The target is a SpoIIAA-like protein from Marinilabiliaceae.

Target sequence: MPEFRLNDFRVMASDRMRFHYNEKRRVMIRRFSGNVSLEEVVDSLNEVIRNGIFIEKVKGLLLDCSNAHLDFSATEYRQIVNYFGENIDFFKKFKLGFVANTPHNIVIAMLIEQADDRYIFRPFTSIEAAMVWCGF

Starting binder sequence: MRIEELREYVIKEAQEGIERFKDNLSPDRREELVELIDEVISIAESRREGDDPKQRKKLEKILLKLLEFFDEDYKKYKRR

Computed backbone of the complex, before any changes:
């Protein structure tokens, strides 16, 4: 069982997607499952921007792909990099964490992390480590 | 992420990946995976002298090779 339980989180949901917010750590989590497309990741990030009032309190945004596979082509990671760059004034305010436990997902996260130093993006293999880092 | 932390993540995840797929990997494919991981480690160690655009591009190329390796084997594994 995961070390970190979601009952410590306040659920923030739209009709389309659900976020988990830990008020104590001020970390928002988007959990993915199954095969996850580039479009689904972008839609989640757009939803974060759209709900901006509560984001002023948030220290970190955590993308949890521990039960998901990023179904990206070799070039599609660059579109995430470009997306962050196009919205850098918004995303430079956060620590962007990424939880993955497959080599495929970790390599994609490493590509995103190394591509641009204007944002802070980091992969982790445990949600606990990611939560501590994102909220610190 | 510091270079040492990056190396540890890649080594740990690659070892776990090998364990997950080793029954499905021929000896040649296992050797190929190890060689790709060694290349990432070599690039990461040479980058410890600072952030260098040449080293960043080199790391990107190796990571893309590794991604293609895992993407191909992951799709085969999932279809089974």

All structures and changes in binding described here are computational predictions, not experimental observations.

Design 1 makes the edit M1W at the binder's N-terminus. The starting binder has no reliable placement on the target, so M1 has no known partners. What does a large aromatic side chain do here?

Result: Predicted affinity is essentially unchanged, and the starting binder remains the parent sequence. W1 lies against target F124, but one contact at a flexible end probably adds little.

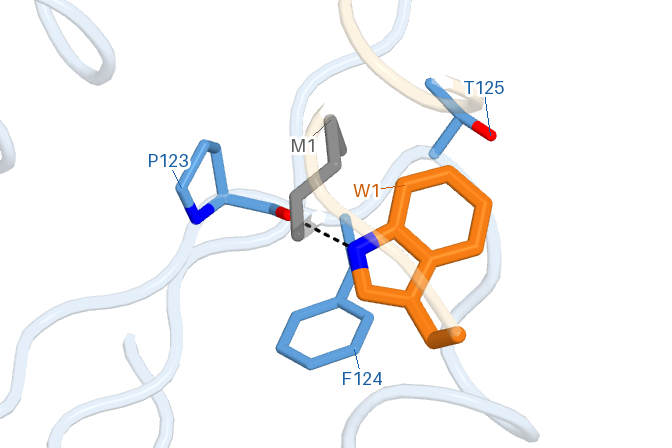
M1W near target P123, F124 and T125, with the old side chain gray, the new one orange and target residues blue. Throughout, dashed lines are the polar contacts of just the one model drawn; some don't hold up in repeat predictions, and the text doesn't count them.

Design 2 makes L64F in the binder's third helix, where the leucine likewise has no assignable contacts. How does phenylalanine compare?

Result: The design ranks lower and is dropped. It has no dependable pose either, so contacts cannot explain the loss.

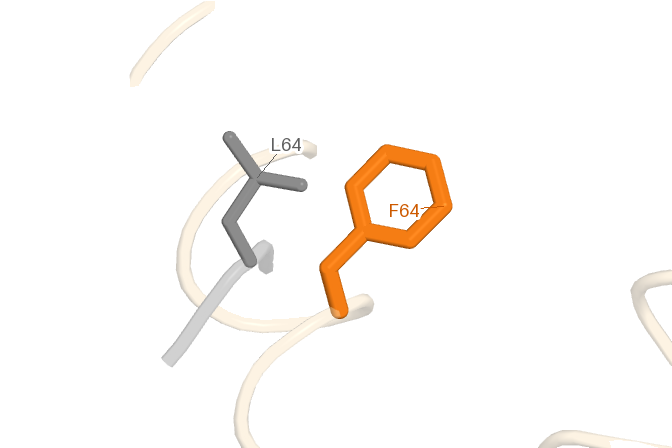
L64F, with no target residue close enough to draw.

Design 3 combines E16A in the first helix with Y74S in the third. Neither original residue has known partners. What follows from shortening both?

Result: The modelled interface improves, and this becomes the parent sequence. A16 makes no lasting contact, while S74 only grazes target H69 and H104. Removing a charge or a bulky ring may let the binder settle, but neither edit is tested alone, so neither can take the credit.

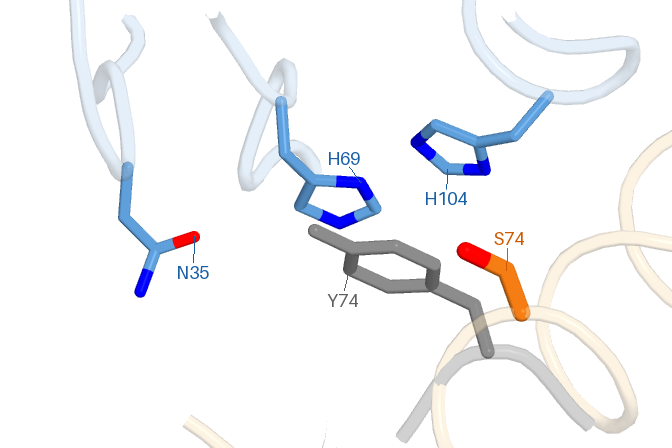
Y74S near target N35, H69 and H104.

Design 4 makes E60V in the third helix. The glutamate rests against target Y77 and hydrogen-bonds to it. Can valine take its place?

Result: Predicted affinity decreases sharply, and E60 stays. The binder no longer has a well-defined position. Valine is short, cannot make the side-chain hydrogen bond and is less comfortable in a helix, any of which could contribute.

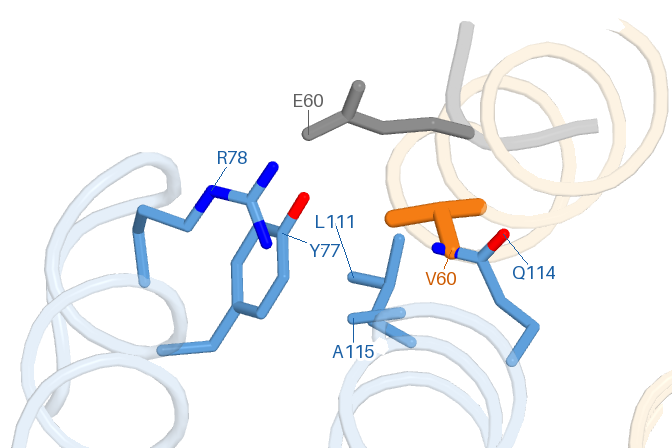
E60V beside target Y77, R78 and L111.

Design 5 makes E13V in the first helix, where the glutamate leans on target T125. How does a nonpolar residue fare here?

Result: The ranking holds level, and the parent sequence is unchanged. The pose shifts and V13 meets target I106. Binder E5 gains a salt bridge to target R122 and binder R20 reaches target P103, while binder I3 leaves target W133 and binder R7 loses its bridge to target E113. The exchanges seem to cancel.

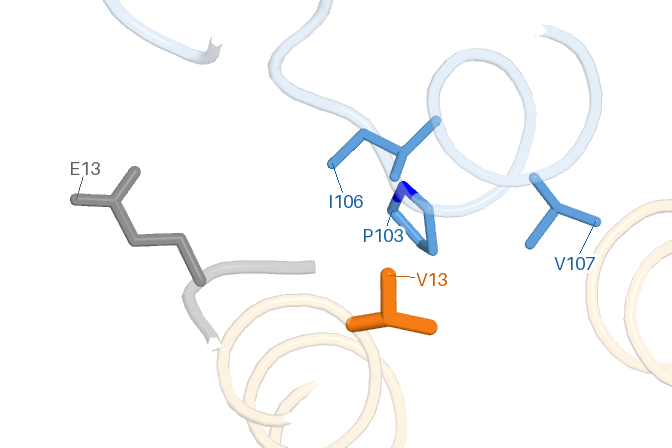
E13V near target P103, I106 and V107.

Design 6 makes L63W in the third helix. L63 sits against V107, M110 and L111, a nonpolar patch on a target helix. What happens with a larger hydrophobic residue?

Result: There is a large predicted loss, and the edit is discarded. No reliable pose remains. Leucine probably fills the available space already, so tryptophan's rigid double ring would push the helices apart.

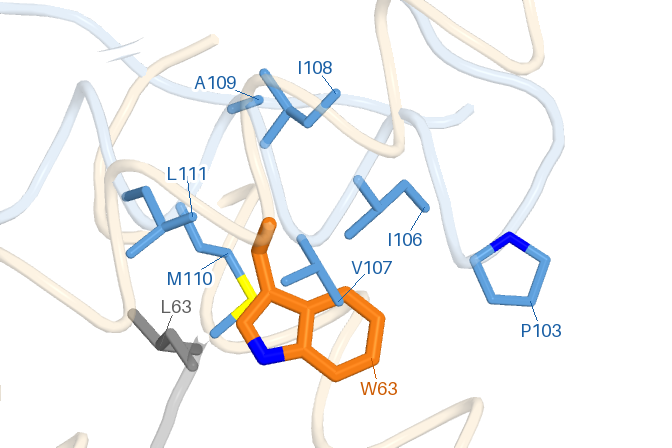
L63W against target V107, M110 and L111.

Design 7 pairs E60R with R80L. E60 hydrogen-bonds to target Y77, and R80, the binder's last residue, has no steady partner. What is the effect of changing both charges?

Result: Predicted binding is weaker, the placement becomes uncertain, and neither edit is kept. The charge reversal at 60 is the likelier cause, since it replaces a hydrogen-bond acceptor with a positive group near target R78, though this pair alone cannot establish that.

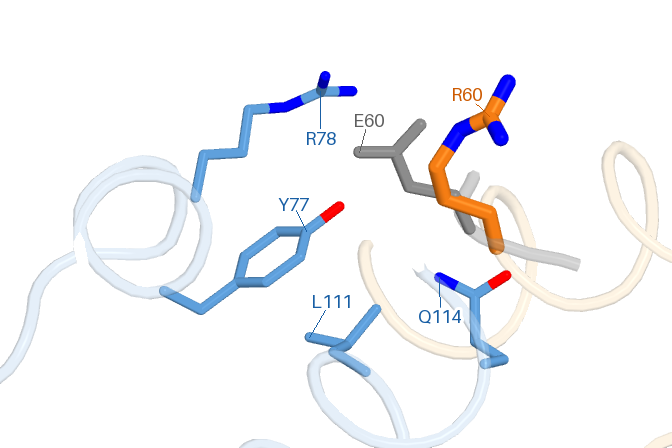
E60R near target Y77, R78 and Q114.

Design 8 makes D51H in a binder loop. The aspartate lies close to another negative charge, target D117. Does removing that pairing matter?

Result: Predicted affinity stays about the same, so the parent sequence stands. H51 only brushes target D117. Water may already screen the repulsion at this loop, leaving little to recover.

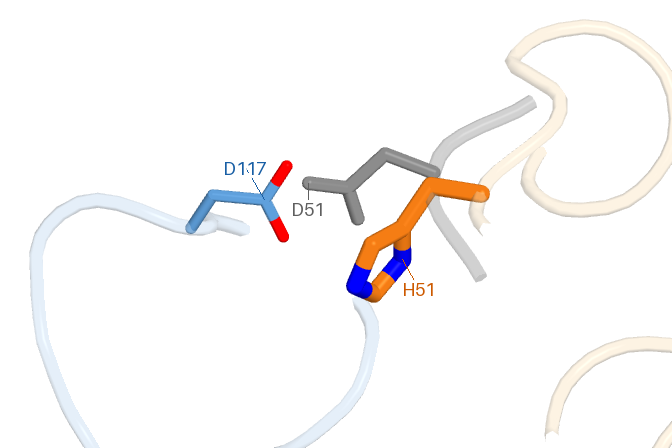
D51H near target D117.

Design 9 makes L67I in the third helix. L67 nestles among target A74, H104, V107 and I108. Is its isomer interchangeable with it?

Result: The modelled interface deteriorates, and L67 is retained. The variant has no trustworthy pose. Isoleucine is equally large and similarly hydrophobic but branches closer to the backbone, suggesting that this site is sensitive to shape.

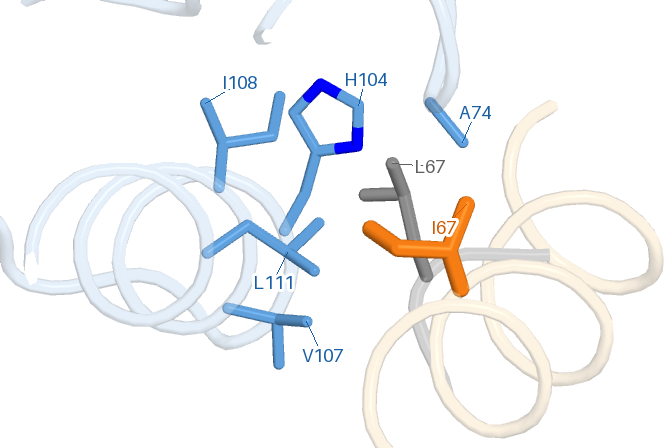
L67I among target A74, H104, V107 and I108.

Design 10 makes R80L alone, at the tail position that has no steady target contact. What does this half of design 7 do?

Result: It ranks alongside the parent sequence and is not adopted. L80 also stays clear of the target. A few contacts of the first helix disappear, including binder A14 with target I106, at no evident cost. This points to E60R as the source of design 7's predicted loss.

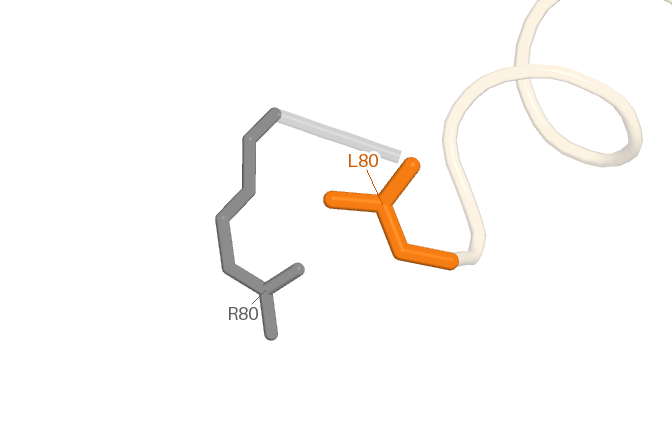
R80L, with no target residue within drawing distance.

Design 11 combines R7Y in the first helix with L63W. R7 forms a salt bridge with target E113 but also lies against the like-charged target R122. L63 contacts target V107, M110 and L111. How do two aromatic replacements fare together?

Result: Predicted binding is much weaker, with no settled pose, and the pair is dropped. L63W alone produces a similarly large loss, so it is enough to account for this one, and little can be concluded about R7Y.

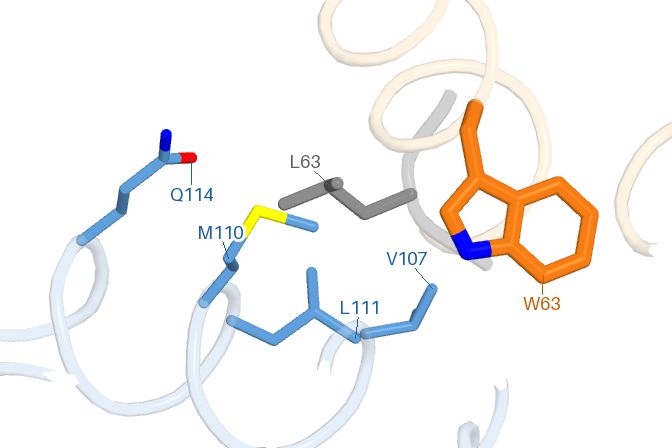
L63W beside target V107, M110, L111 and Q114.

Design 12 makes L6K in the first helix, where leucine touches target F124 and W133. What does a charge do at this hydrophobic contact?

Result: There is no clear predicted gain or loss, and L6 stays. The binder shifts, leaving K6 only just touching target R122. Binder Y9 now meets target R122 and F124, and binder E13 also reaches F124, while binder R7 loses its salt bridge. The first helix appears to have several comparable ways of lying on the target.

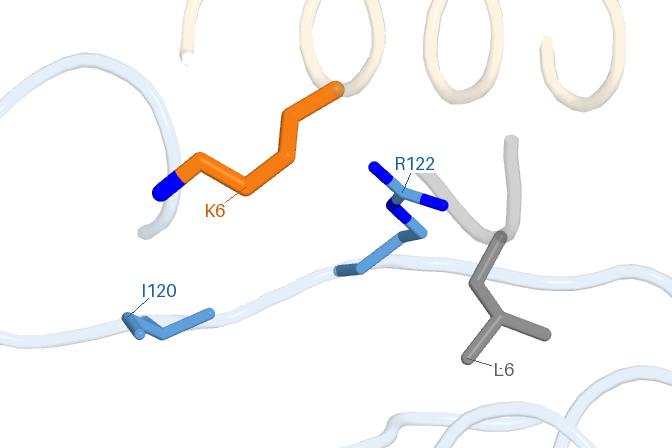
L6K near target I120 and R122.

Design 13 makes F70Y in the third helix. The phenylalanine ring rests on target P103, H104 and V107. What does an added hydroxyl do?

Result: Predicted affinity decreases, and F70 is kept. The pose is no longer dependable. The hydroxyl may crowd the target, or be shielded from water without finding a hydrogen-bond partner.

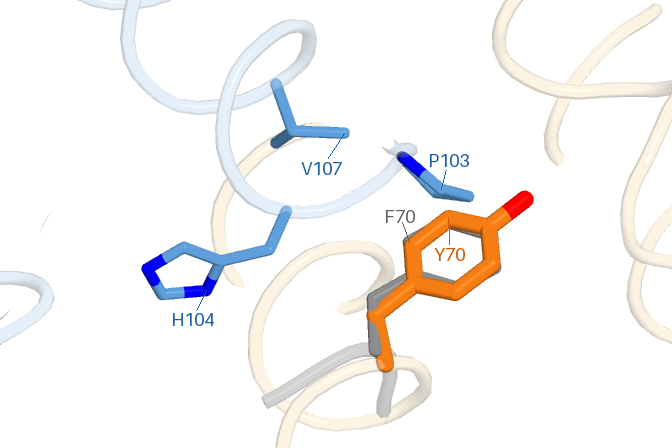
F70Y beside target P103, H104 and V107.

Design 14 makes L64A. In the present parent sequence, L64 contacts target A74, Y77 and L111. How does a much smaller side chain perform?

Result: The design ranks far lower, loses its defined placement and is set aside. Alanine probably leaves a gap between these residues. Phenylalanine also ranks lower here, albeit in the starting binder, so leucine's intermediate size seems to suit the site.

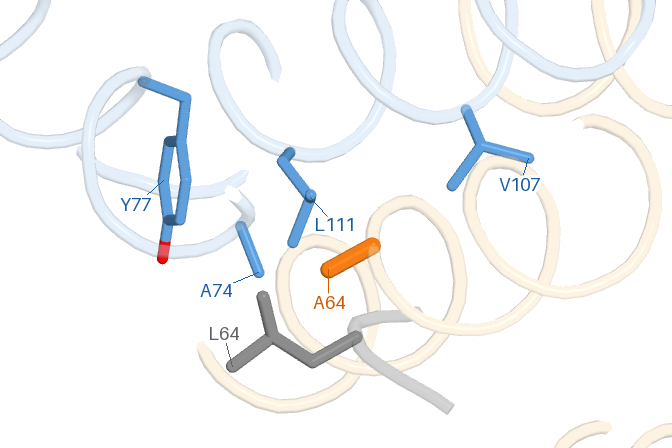
L64A near target A74, Y77 and L111.

Design 15 joins L67Y with R80E. L67 touches target A74, H104, V107 and I108, while R80 has no regular partner. What comes of an aromatic ring at one and a reversed charge at the other?

Result: The modelled interface deteriorates severely, no reliable pose emerges, and both edits are dropped. They are not tested separately, but L67Y is the stronger suspect: position 67 is sensitive even to isoleucine, whereas position 80 tolerates leucine.

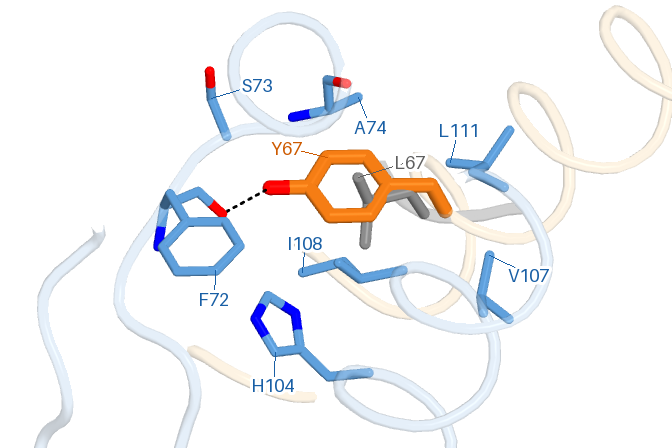
L67Y among target A74, H104, V107 and I108.

Design 16 makes R7Y alone. The arginine lies between an attractive partner, target E113, and a repulsive one, target R122. What does tyrosine do with L63 left in place?

Result: Predicted affinity increases greatly, and this is the new parent sequence. Y7 packs against target M110 and the pose shifts. Binder M1, L6 and Y9 gain contacts with target F124, P123 and T102, respectively, while binder I3 leaves target W133 and binder V10 leaves target P123 and F124. A ring on methionine's nonpolar side chain plausibly anchors the first helix better than arginine's mixed electrostatics. In design 11, L63W apparently masks this benefit.

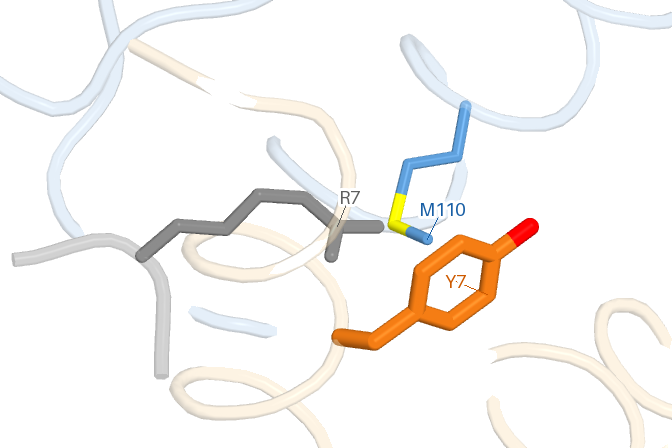
R7Y beside target M110.

Design 17 makes Y9N in the first helix. Y9 hydrogen-bonds to the backbone of target N101 and lies across target T102, P103, I106 and T125. Can a smaller polar residue serve?

Result: The edit brings a predicted loss and is not kept. N9 makes only slight contact with target T125. Binder L66 picks up target V107, but binder V10 loses it, and binder M1 leaves target F124. Asparagine probably lacks both the reach for the hydrogen bond and the ring's broad surface.

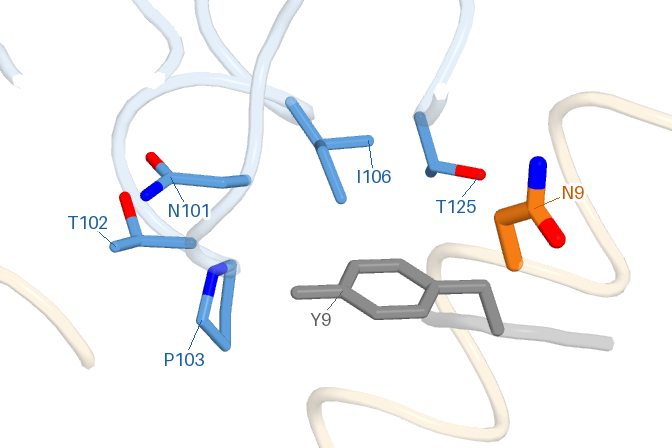
Y9N near target N101, T102, P103, I106 and T125.

Design 18 makes M1L. The terminal methionine now touches target F124 and T125. How does a branched hydrophobic residue compare?

Result: Predicted binding is about as strong as before, and the parent sequence is unchanged. L1 has no persistent contact. Binder R2 takes over the salt bridge to target E113 from binder R47, while also approaching the positive target R122. As with M1W, the terminal side chain seems to matter little.

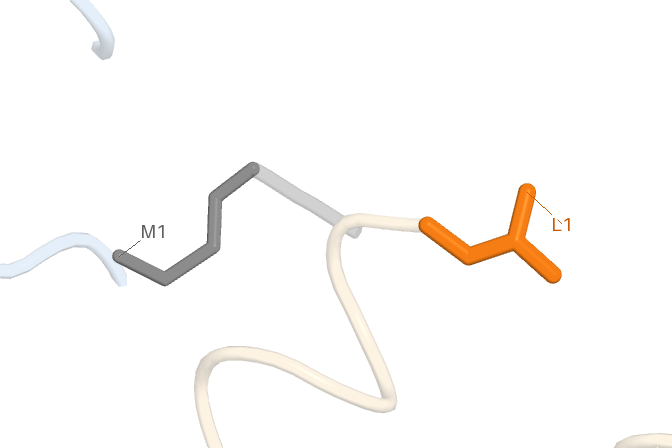
M1L, with no target residue near enough to show.

Design 19 makes S74R in the third helix. In this parent sequence, the serine has no steady target contact. What does a long, charged side chain do here?

Result: Predicted binding is stronger, and the edit is carried forward. R74 lies against target H69 and hydrogen-bonds to it. Arginine's length and flexibility probably let it reach a loop residue that serine can at most graze.

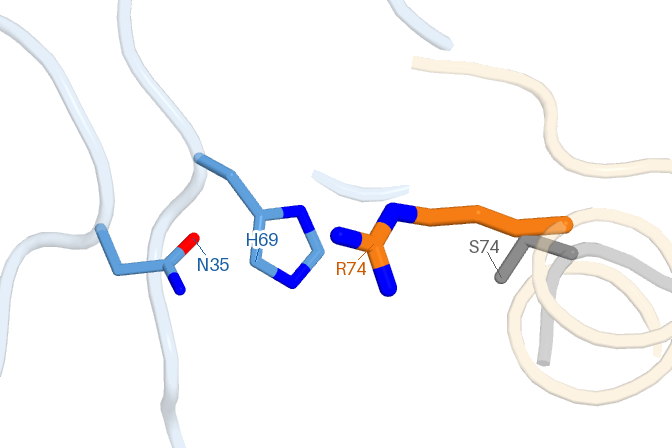
S74R near target N35 and H69.

Design 19 is the best overall and ranks far above the starting binder, with a confidently modelled interface. Its net edits are R7Y, E16A and Y74R.

Final binder sequence: MRIEELYEYVIKEAQAGIERFKDNLSPDRREELVELIDEVISIAESRREGDDPKQRKKLEKILLKLLEFFDEDRKKYKRR

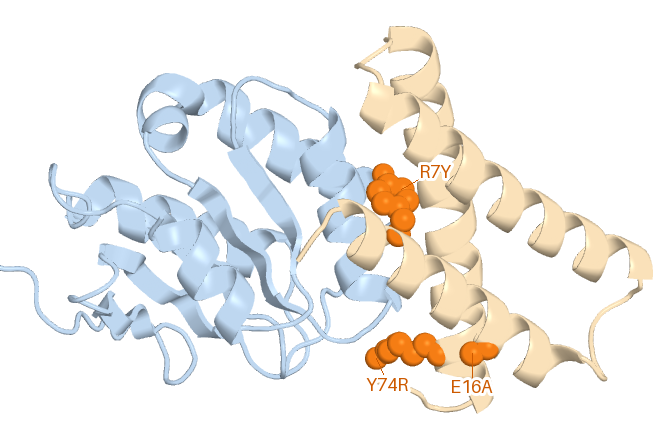
The final complex, with the target pale blue, the binder pale orange and the side chains that differ from the start as orange spheres.

The predictions favor a binder that covers the nonpolar face of the target helix bearing P103, I106, V107, I108, M110 and L111. The binder's third helix supplies the core, with leucines at 63, 64 and 67 and phenylalanine at 70. Every replacement tried at these positions ranks lower, so extra bulk, lost bulk, altered branching and an added hydroxyl are all best avoided there.

On the first helix, the predictions favor tyrosine at 7, against target M110, and at 9, where it combines packing with a hydrogen bond to the backbone of target N101. Around the core they favor polar residues matched to their neighbors. Glutamate at 60 bonds to target Y77 and, in the final model, pairs with target R78, while valine and arginine there fare worse. Arginine at 74 reaches target H69. Binder R47, R56 and D71 also make polar contacts, with target E113, D117 and H104 respectively, though their contributions are untested. The single edits tried at binder positions 1, 6, 13, 51 and 80 make little predicted difference.